Researcher: This site on an NlpC/P60 domain-containing protein from Cytophagales mixes aromatic rings with lysines and arginines. How does a nanobody cover the greasy surface while giving those charges partners?

The target sequence is: MMIFKLERFIFTALLGLVLNITAQAQSTTRELAEADTLNTIESLVSFATKHLHIPYRSGGTSKRGFDCSGFVRYCYNKLDITLPHSSSAQANHGEKIELEQARPGDLIFFKGQSSKSSRIGHVGIITEVTPSYVRFIHSAFKGGIRYDLLSASYYQKRFVAIRRMIQ

The starting nanobody is: EVQLVESGGGLVQPGGSLTLSCAASGSTYGFFVMAWYRQAPGKKRELVAEIFKDGTADYMDSVKGRFTISRDNAKNSVYLQMNSLRAEDTAVYYCAADEAGPLAPDEEHWGQGTLVTVSS

Folding the sequences together gives this model.
């Protein structure tokens, strides 16, 4: 009589303990994964920022000078992530991200010089997102490696997509 | 902890050849890029050549066709084959590398340099 009630209580208590331990382990694992992601993003953005003012070079893939996709490729190579040397090809990699979900590390894609063409012609790395603005770093034809804001008229008119390479 | 050790420098006549070697040790992560720089007396250090893990290479204009960079990823080593050497190639040559991976330190590693003298 007492044995059946104790056995049921012990089973219920052990099940509750197992569920709590499992939930705690999953929460800790998620927290570690999120921290690794944030550290990876911080490493990428920090590394990209060290290249400010390096001149634009058509076809450039190195610190001798970069074009837009060459700079992105160089920075992502630091993370052991290989990307093609073409902004249009890079736009087919990773996960498509809506502007409202953008974060640092995401790639931001623009049309080329003509805002009327739908062709992708430019790419940058998002470095900061706030309620007020999206800032990115890129190899610009004028000025080389520099920051710009998505809110600038030129970039607003040319915005195409955001892609996420770091999960 | 990461150490880069250059070798193969020396005296050579114009039109001669040298092979520079750089062995890296102490890296847990390996290198996404390895490079050779040079610095002539009274001049700024300049990037001569860079090579990525996939073997893609880039060269300064004045050495294109004369110099060849290569790397051995298994040995963490980078090489510079220098042919048709000129007096203007006289410099201290430095090996440099950046580690790959999100956990790798964000710092460029440098060797102590090896002197190349092209006698005129």
């Amino acid at each position: 009589m007492m044995i059946f009630k104790l056995e049921r209580f012990i089973f219920t208590a052990l099940l509750g303990l197992v569920l709590n331990i499992t939930a705690q382990a999953q929460s800790t694992t998620r927290e570690l994964a999120e921290a690794d992601t944030l550290n990876t993003i911080e490493s990428l953005v920090s590394f990209a920022t060290k290249h400010l003012h390096i001149p634009y070079r058509s076809g450039g893939t190195s610190k001798r000078g970069f074009d837009c996709s060459g700079f992105v490729r160089y920075c992502y190579n630091k993370l052991d992530i290989t990307l093609p040397h073409s902004s249009s090809a890079q736009a087919n990699h990773g996960e498509k991200i809506e502007l409202e979900q953008a974060r640092p590390g995401d790639l931001i894609f623009f049309k080329g010089q003509s805002s009327k063409s739908s062709r992708i012609g430019h790419v940058g790395i998002i470095t900061e997102v706030t309620p007020s603005y999206v800032r990115f770093i890129h190899s610009a034809f004028k000025g080389g490696i520099r920051y710009d804001l998505l809110s600038a008229s030129y970039y607003q008119k040319r915005f195409v997509a955001i892609r996420r390479m770091i999960q | 902890e990461v150490q880069l050790v250059e070798s193969g420098g020396g005296l050579v006549q114009p039109g001669g050849s040298l092979t520079l070697s750089c062995a890296a040790s102490g890296s847990t992560y390996g290198f996404f890029v390895m490079a050779w720089y040079r610095q002539a007396p009274g001049k700024k250090r300049e990037l001569v050549a860079e090579i990525f893990k996939d073997g893609t290479a880039d060269y300064m204009d004045s050495v294109k066709g004369r110099f060849t960079i290569s790397r051995d990823n298994a040995k963490n080593s980078v090489y510079l084959q220098m042919n048709s050497l000129r007096a203007e190639d006289t410099a201290v040559y430095y090996c440099a590398a950046d580690e790959a991976g999100p956990l790798a330190p964000d710092e460029e590693h440098w060797g102590q340099g090896t002197l190349v003298t092209v006698s005129s």

Modeller: Mutants let us examine that position by position, with each chain numbered sequentially. All the structures and binding changes here are computed by a model, and none is measured.

Researcher: Binder Phe32, in CDR1, lies against target Phe47, Tyr74, Asn77 and Lys78. What about aspartate in place of Phe32?

Modeller: That is expected to hurt greatly, leaving no reliable binding arrangement. Burying a charge against aromatic rings is probably costly.

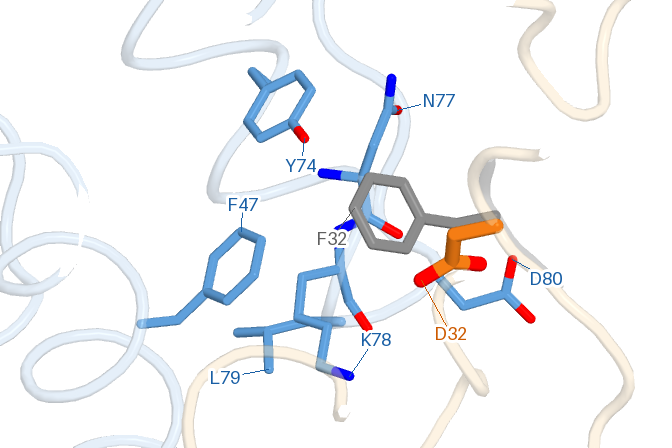
Aspartate (orange) in place of Phe32 (gray), overlaid on the earlier pose, with target residues including Phe47, Tyr74, Asn77 and Lys78 in blue. These views use one predicted model apiece and draw its polar contacts as dashes; the text goes by what most predictions agree on, which may be fewer bonds.

Researcher: And isoleucine in place of Phe32, at the same patch?

Modeller: It too should hurt badly, and the binder's placement becomes uncertain. Hydrophobicity alone seems insufficient, perhaps because a short, branched chain lacks the ring's reach.

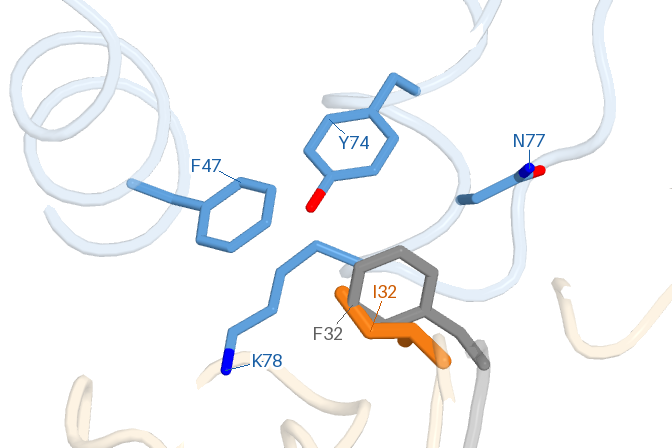
Isoleucine in place of Phe32, with target Phe47, Tyr74, Asn77 and Lys78.

Researcher: What about alanine in place of Val33, which only grazes target Tyr74?

Modeller: Predicted binding is about unchanged, so valine stays. Alanine makes no lasting contact. Binder Glu50 and Asp98 gain salt bridges to target Lys63, while binder Asp106 loses its salt bridge and backbone hydrogen bond to target Lys50. These shifts may cancel.

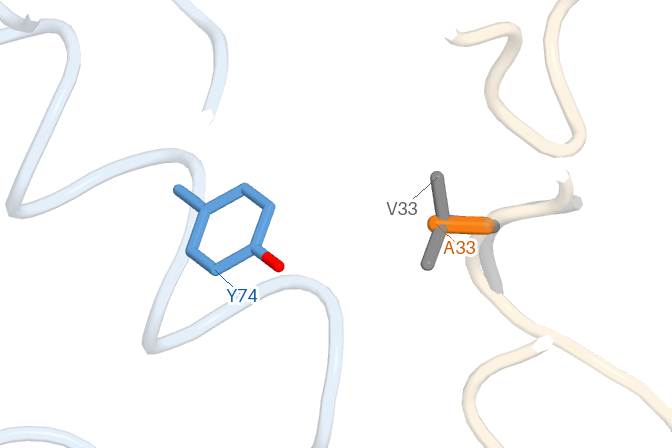
Alanine in place of Val33, beside target Tyr74.

Researcher: Back at the target's aromatic patch, how does histidine in place of Phe32 fare?

Modeller: It is expected to hurt severely, with no dependable complex. Its ring is probably too small and polar to stand in for phenylalanine.

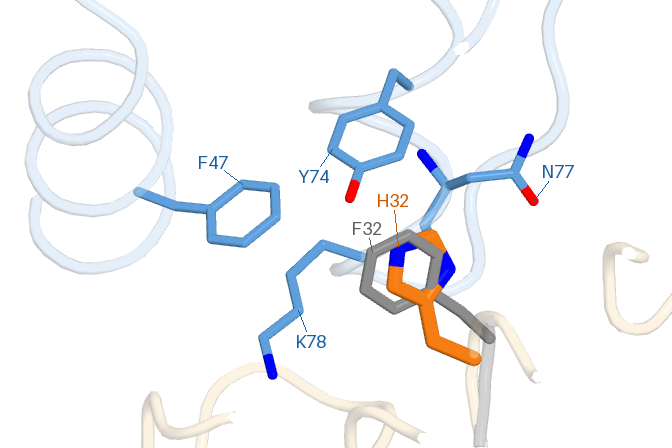
Histidine in place of Phe32, with target Phe47, Tyr74, Asn77 and Lys78.

Researcher: A CDR2 mutant has arginine in place of Glu50 and leucine in place of Phe52. The originals touch target Ser62 and Tyr74, respectively.

Modeller: Together they should hurt greatly, and the docking is unresolved. Arginine may repel target Lys63, and leucine gives up a contact between rings, but their effects cannot be separated.

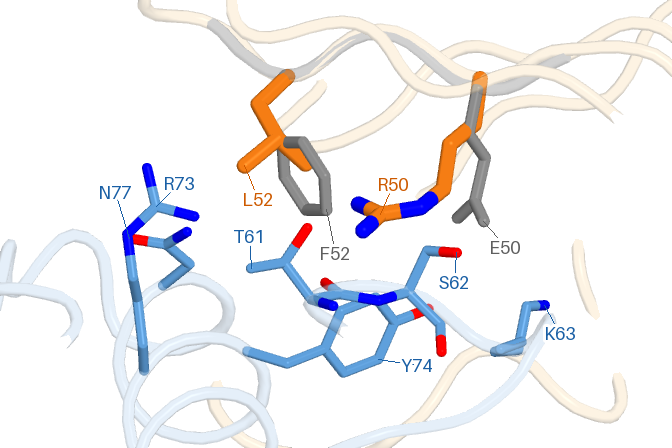
Arginine in place of Glu50 and leucine in place of Phe52, overlaid on the earlier pose near target Ser62, Lys63 and Tyr74.

Researcher: And lysine in place of Asp58? This CDR2 aspartate forms salt bridges with target Arg57 and Arg64 and a hydrogen bond with target Ser62.

Modeller: The reversal is expected to hurt badly, and no trustworthy arrangement emerges. A positive charge between those loop arginines probably turns attraction into repulsion.

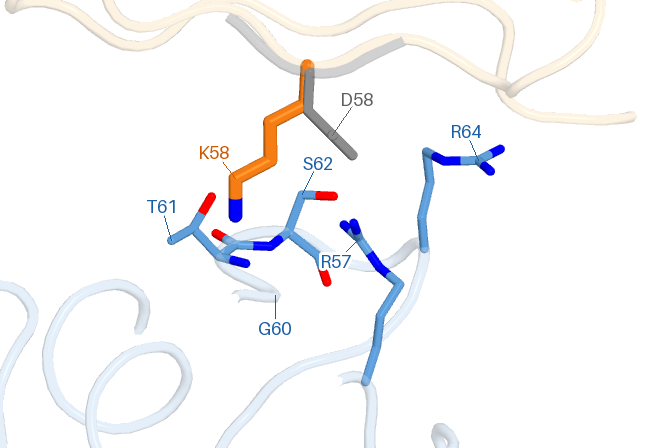
Lysine in place of Asp58, overlaid on the earlier pose near target Arg57, Ser62 and Arg64.

Researcher: In CDR3, what about glycine in place of Ala104, which just brushes target Lys78?

Modeller: Predictions have it hurting greatly, with the binder's position in doubt. So faint a contact doesn't explain that, though glycine may make the loop too flexible.

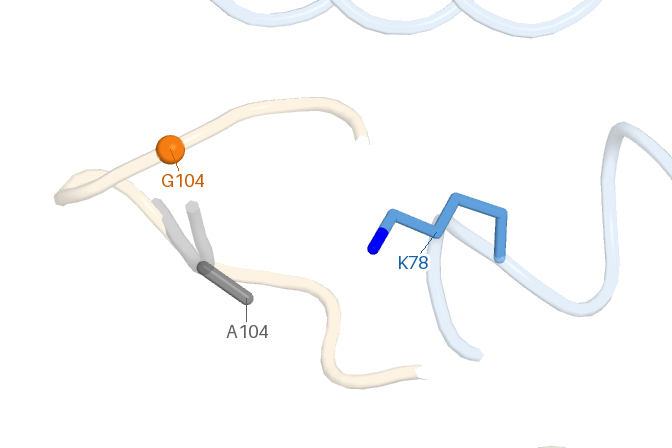
Glycine in place of Ala104, overlaid on the earlier pose near target Lys78.

Researcher: Binder Gly101 hydrogen-bonds to target Lys78, backbone to backbone. What does proline in place of Gly101 do?

Modeller: It is expected to hurt severely, without a settled binding mode. Proline lacks an amide hydrogen and restricts the backbone, either of which could disrupt that pairing.

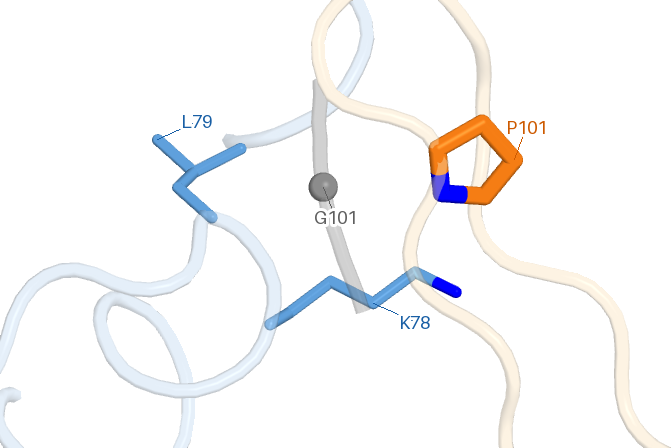
Proline in place of Gly101, overlaid on the earlier pose near target Lys78 and Leu79.

Researcher: And serine in place of Ala100, which lightly touches target Lys78 and Asp80?

Modeller: That is expected to help, making this mutant the best design so far. Serine touches the same residues just as lightly, so the contacts offer no clear explanation. Its hydroxyl may suit these charged neighbours.

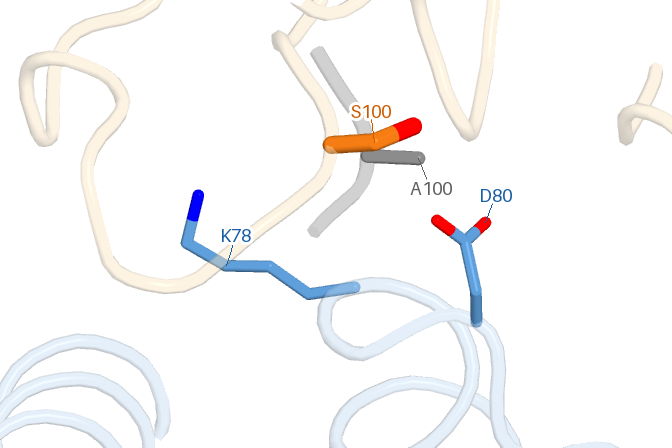
Serine in place of Ala100, with target Lys78 and Asp80.

Researcher: Keeping Ser100, what about methionine in place of Phe32, the ring against target Phe47, Tyr74, Asn77 and Lys78?

Modeller: It is predicted to hurt, so phenylalanine stays. Methionine reaches the same residues, and the backbone of binder Pro105 gains a hydrogen bond to target Lys78. A long, flexible hydrophobe probably fills the space less snugly than a phenyl ring.

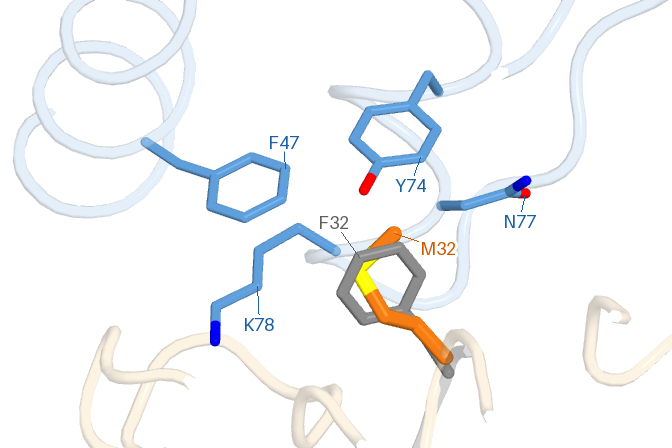
Methionine in place of Phe32, with target Phe47, Tyr74, Asn77 and Lys78.

Researcher: Consider methionine in place of Tyr59 with alanine in place of Pro102. In the best design so far, the CDR2 tyrosine skims target Arg64, and the CDR3 proline rests on target Thr40 and Leu79.

Modeller: The pair is expected to help, and both replacements carry forward. The backbone of Met59 hydrogen-bonds to target Arg64, while Ala102 keeps target Thr40 and loses Leu79. The loops may settle more comfortably, but neither replacement can be credited alone.

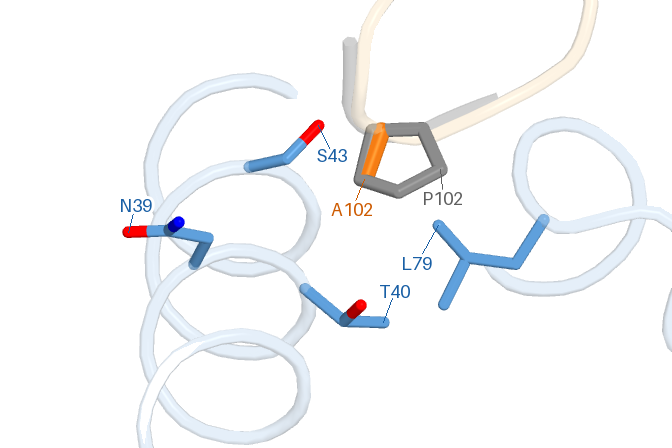
Alanine in place of Pro102, with target Asn39, Thr40, Ser43 and Leu79.

Researcher: What about tyrosine in place of Asp106 with tryptophan in place of Glu107? The aspartate lies against target Lys50, making a salt bridge and a backbone hydrogen bond, while the glutamate has no steady target partner.

Modeller: This CDR3 mutant is expected to hurt greatly and cannot be placed reliably. Added bulk, lost negative charge near the target's lysines, or both could be responsible.

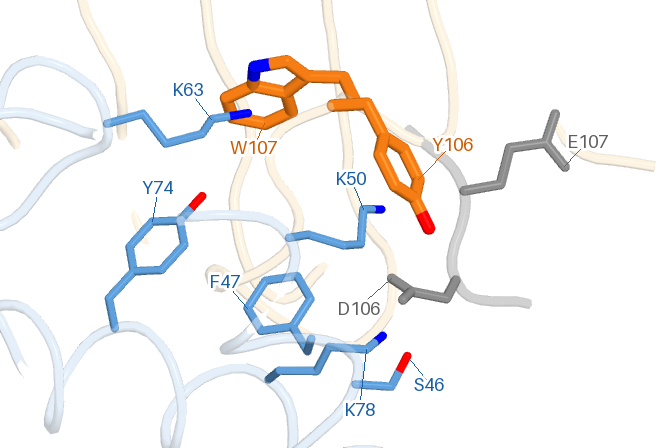
Tyrosine in place of Asp106 and tryptophan in place of Glu107, overlaid on the earlier pose near target Phe47, Lys50, Lys63 and Lys78.

Researcher: And glutamine in place of Asp54, the CDR2 salt-bridge partner of target Arg73?

Modeller: Little difference is predicted, so aspartate remains. Glutamine loses the bridge and merely grazes target Thr82, and binder Thr56 loses its hydrogen bond to target Arg73. Water may largely compensate for these losses.

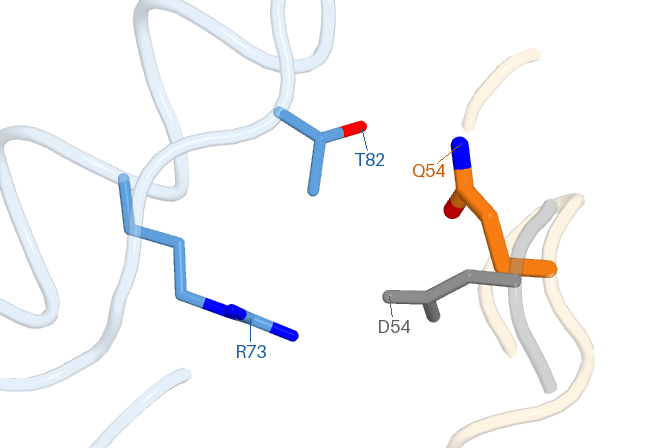
Glutamine in place of Asp54, with target Arg73 and Thr82.

Researcher: How about asparagine in place of Asp106, the residue paired with target Lys50?

Modeller: It is expected to help, giving a new best design so far. The salt bridge goes, but the backbone bond to Lys50 remains. Asparagine hydrogen-bonds to target Ser46, Lys78 and the Ser43 backbone, and rests against target Phe47.

Elsewhere, binder Glu50 settles against target Lys63, and binder Gly101 adds a backbone hydrogen bond to target Lys78. Binder Thr56 and Ser100 lose hydrogen bonds to target Arg73 and Asp80, respectively. The amide probably suits this helical surface because it both donates and accepts hydrogen bonds and is easier to bury than a carboxylate.

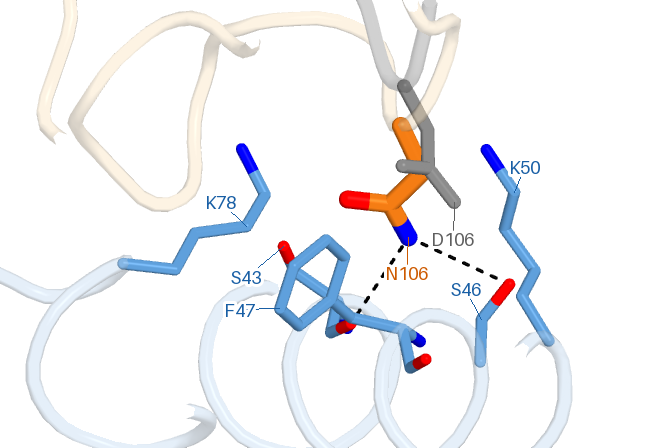
Asparagine in place of Asp106, with target Ser43, Ser46, Phe47, Lys50 and Lys78.

Researcher: What of methionine in place of Glu99, whose backbone bonds to target Lys78, together with tyrosine in place of Asn106, which holds that hydrogen-bond network?

Modeller: They are predicted to hurt badly, and neither is kept. Met99 preserves the backbone bond, while Tyr106 leans on target Phe47 and Lys50 without the network. Binder Glu50 and Asp61 lose salt bridges to target Lys63 and Arg64, although binder Glu50, Thr56 and Ser100 gain hydrogen bonds. The lost network is a plausible cause, but removing the charge of Glu99 may also matter.

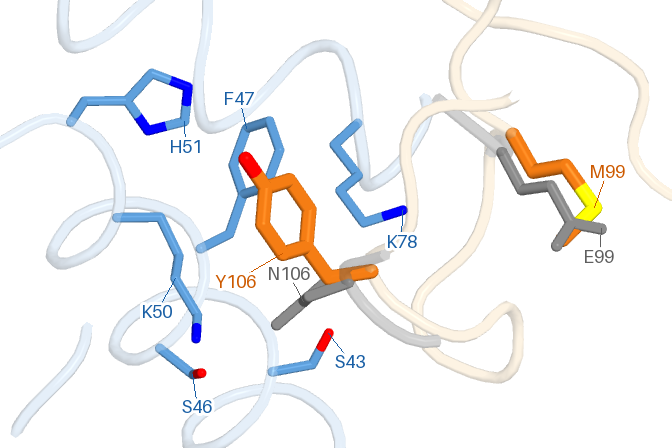
Tyrosine in place of Asn106 and methionine in place of Glu99, with target Ser43, Ser46, Phe47, Lys50 and Lys78.

Researcher: Which design ranks highest overall?

Modeller: The one carrying Met59, Ser100, Ala102 and Asn106. Its predicted binding is far better than the start's, and its interface is modelled with confidence.

Its sequence is: EVQLVESGGGLVQPGGSLTLSCAASGSTYGFFVMAWYRQAPGKKRELVAEIFKDGTADMMDSVKGRFTISRDNAKNSVYLQMNSLRAEDTAVYYCAADESGALAPNEEHWGQGTLVTVSS

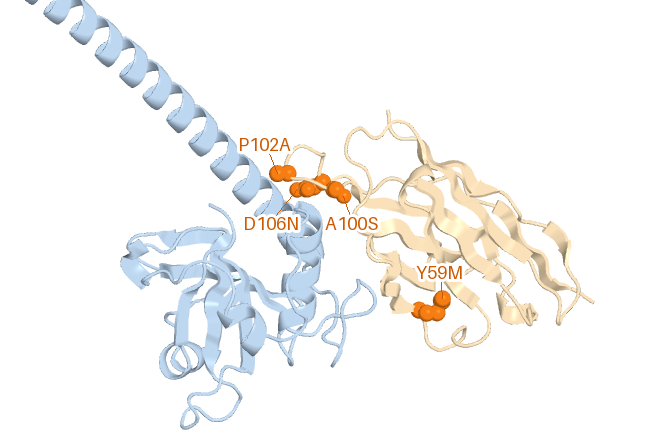
The whole final complex, with the target pale blue, the binder pale orange and side chains that differ from the start as orange spheres.

Researcher: So what does this target want from a binder?

Modeller: The predictions favor phenylalanine at binder position 32 against the aromatic patch, aspartate at 58 between the target's loop arginines, and a compact neutral amide at 106. They support keeping binder Gly101 and Ala104, probably for loop shape, and Glu50 with Phe52, facing target Lys63 and Tyr74. Binder Ser100 and the combination of Met59 and Ala102 are also favored, while the salt bridge from binder Asp54 appears dispensable.

They argue against polar, branched or flexible substitutes at binder position 32, positive charge at 58, proline at 101 and glycine at 104. Arginine at 50 and tyrosine at 106 also look risky, though both appear only alongside other replacements.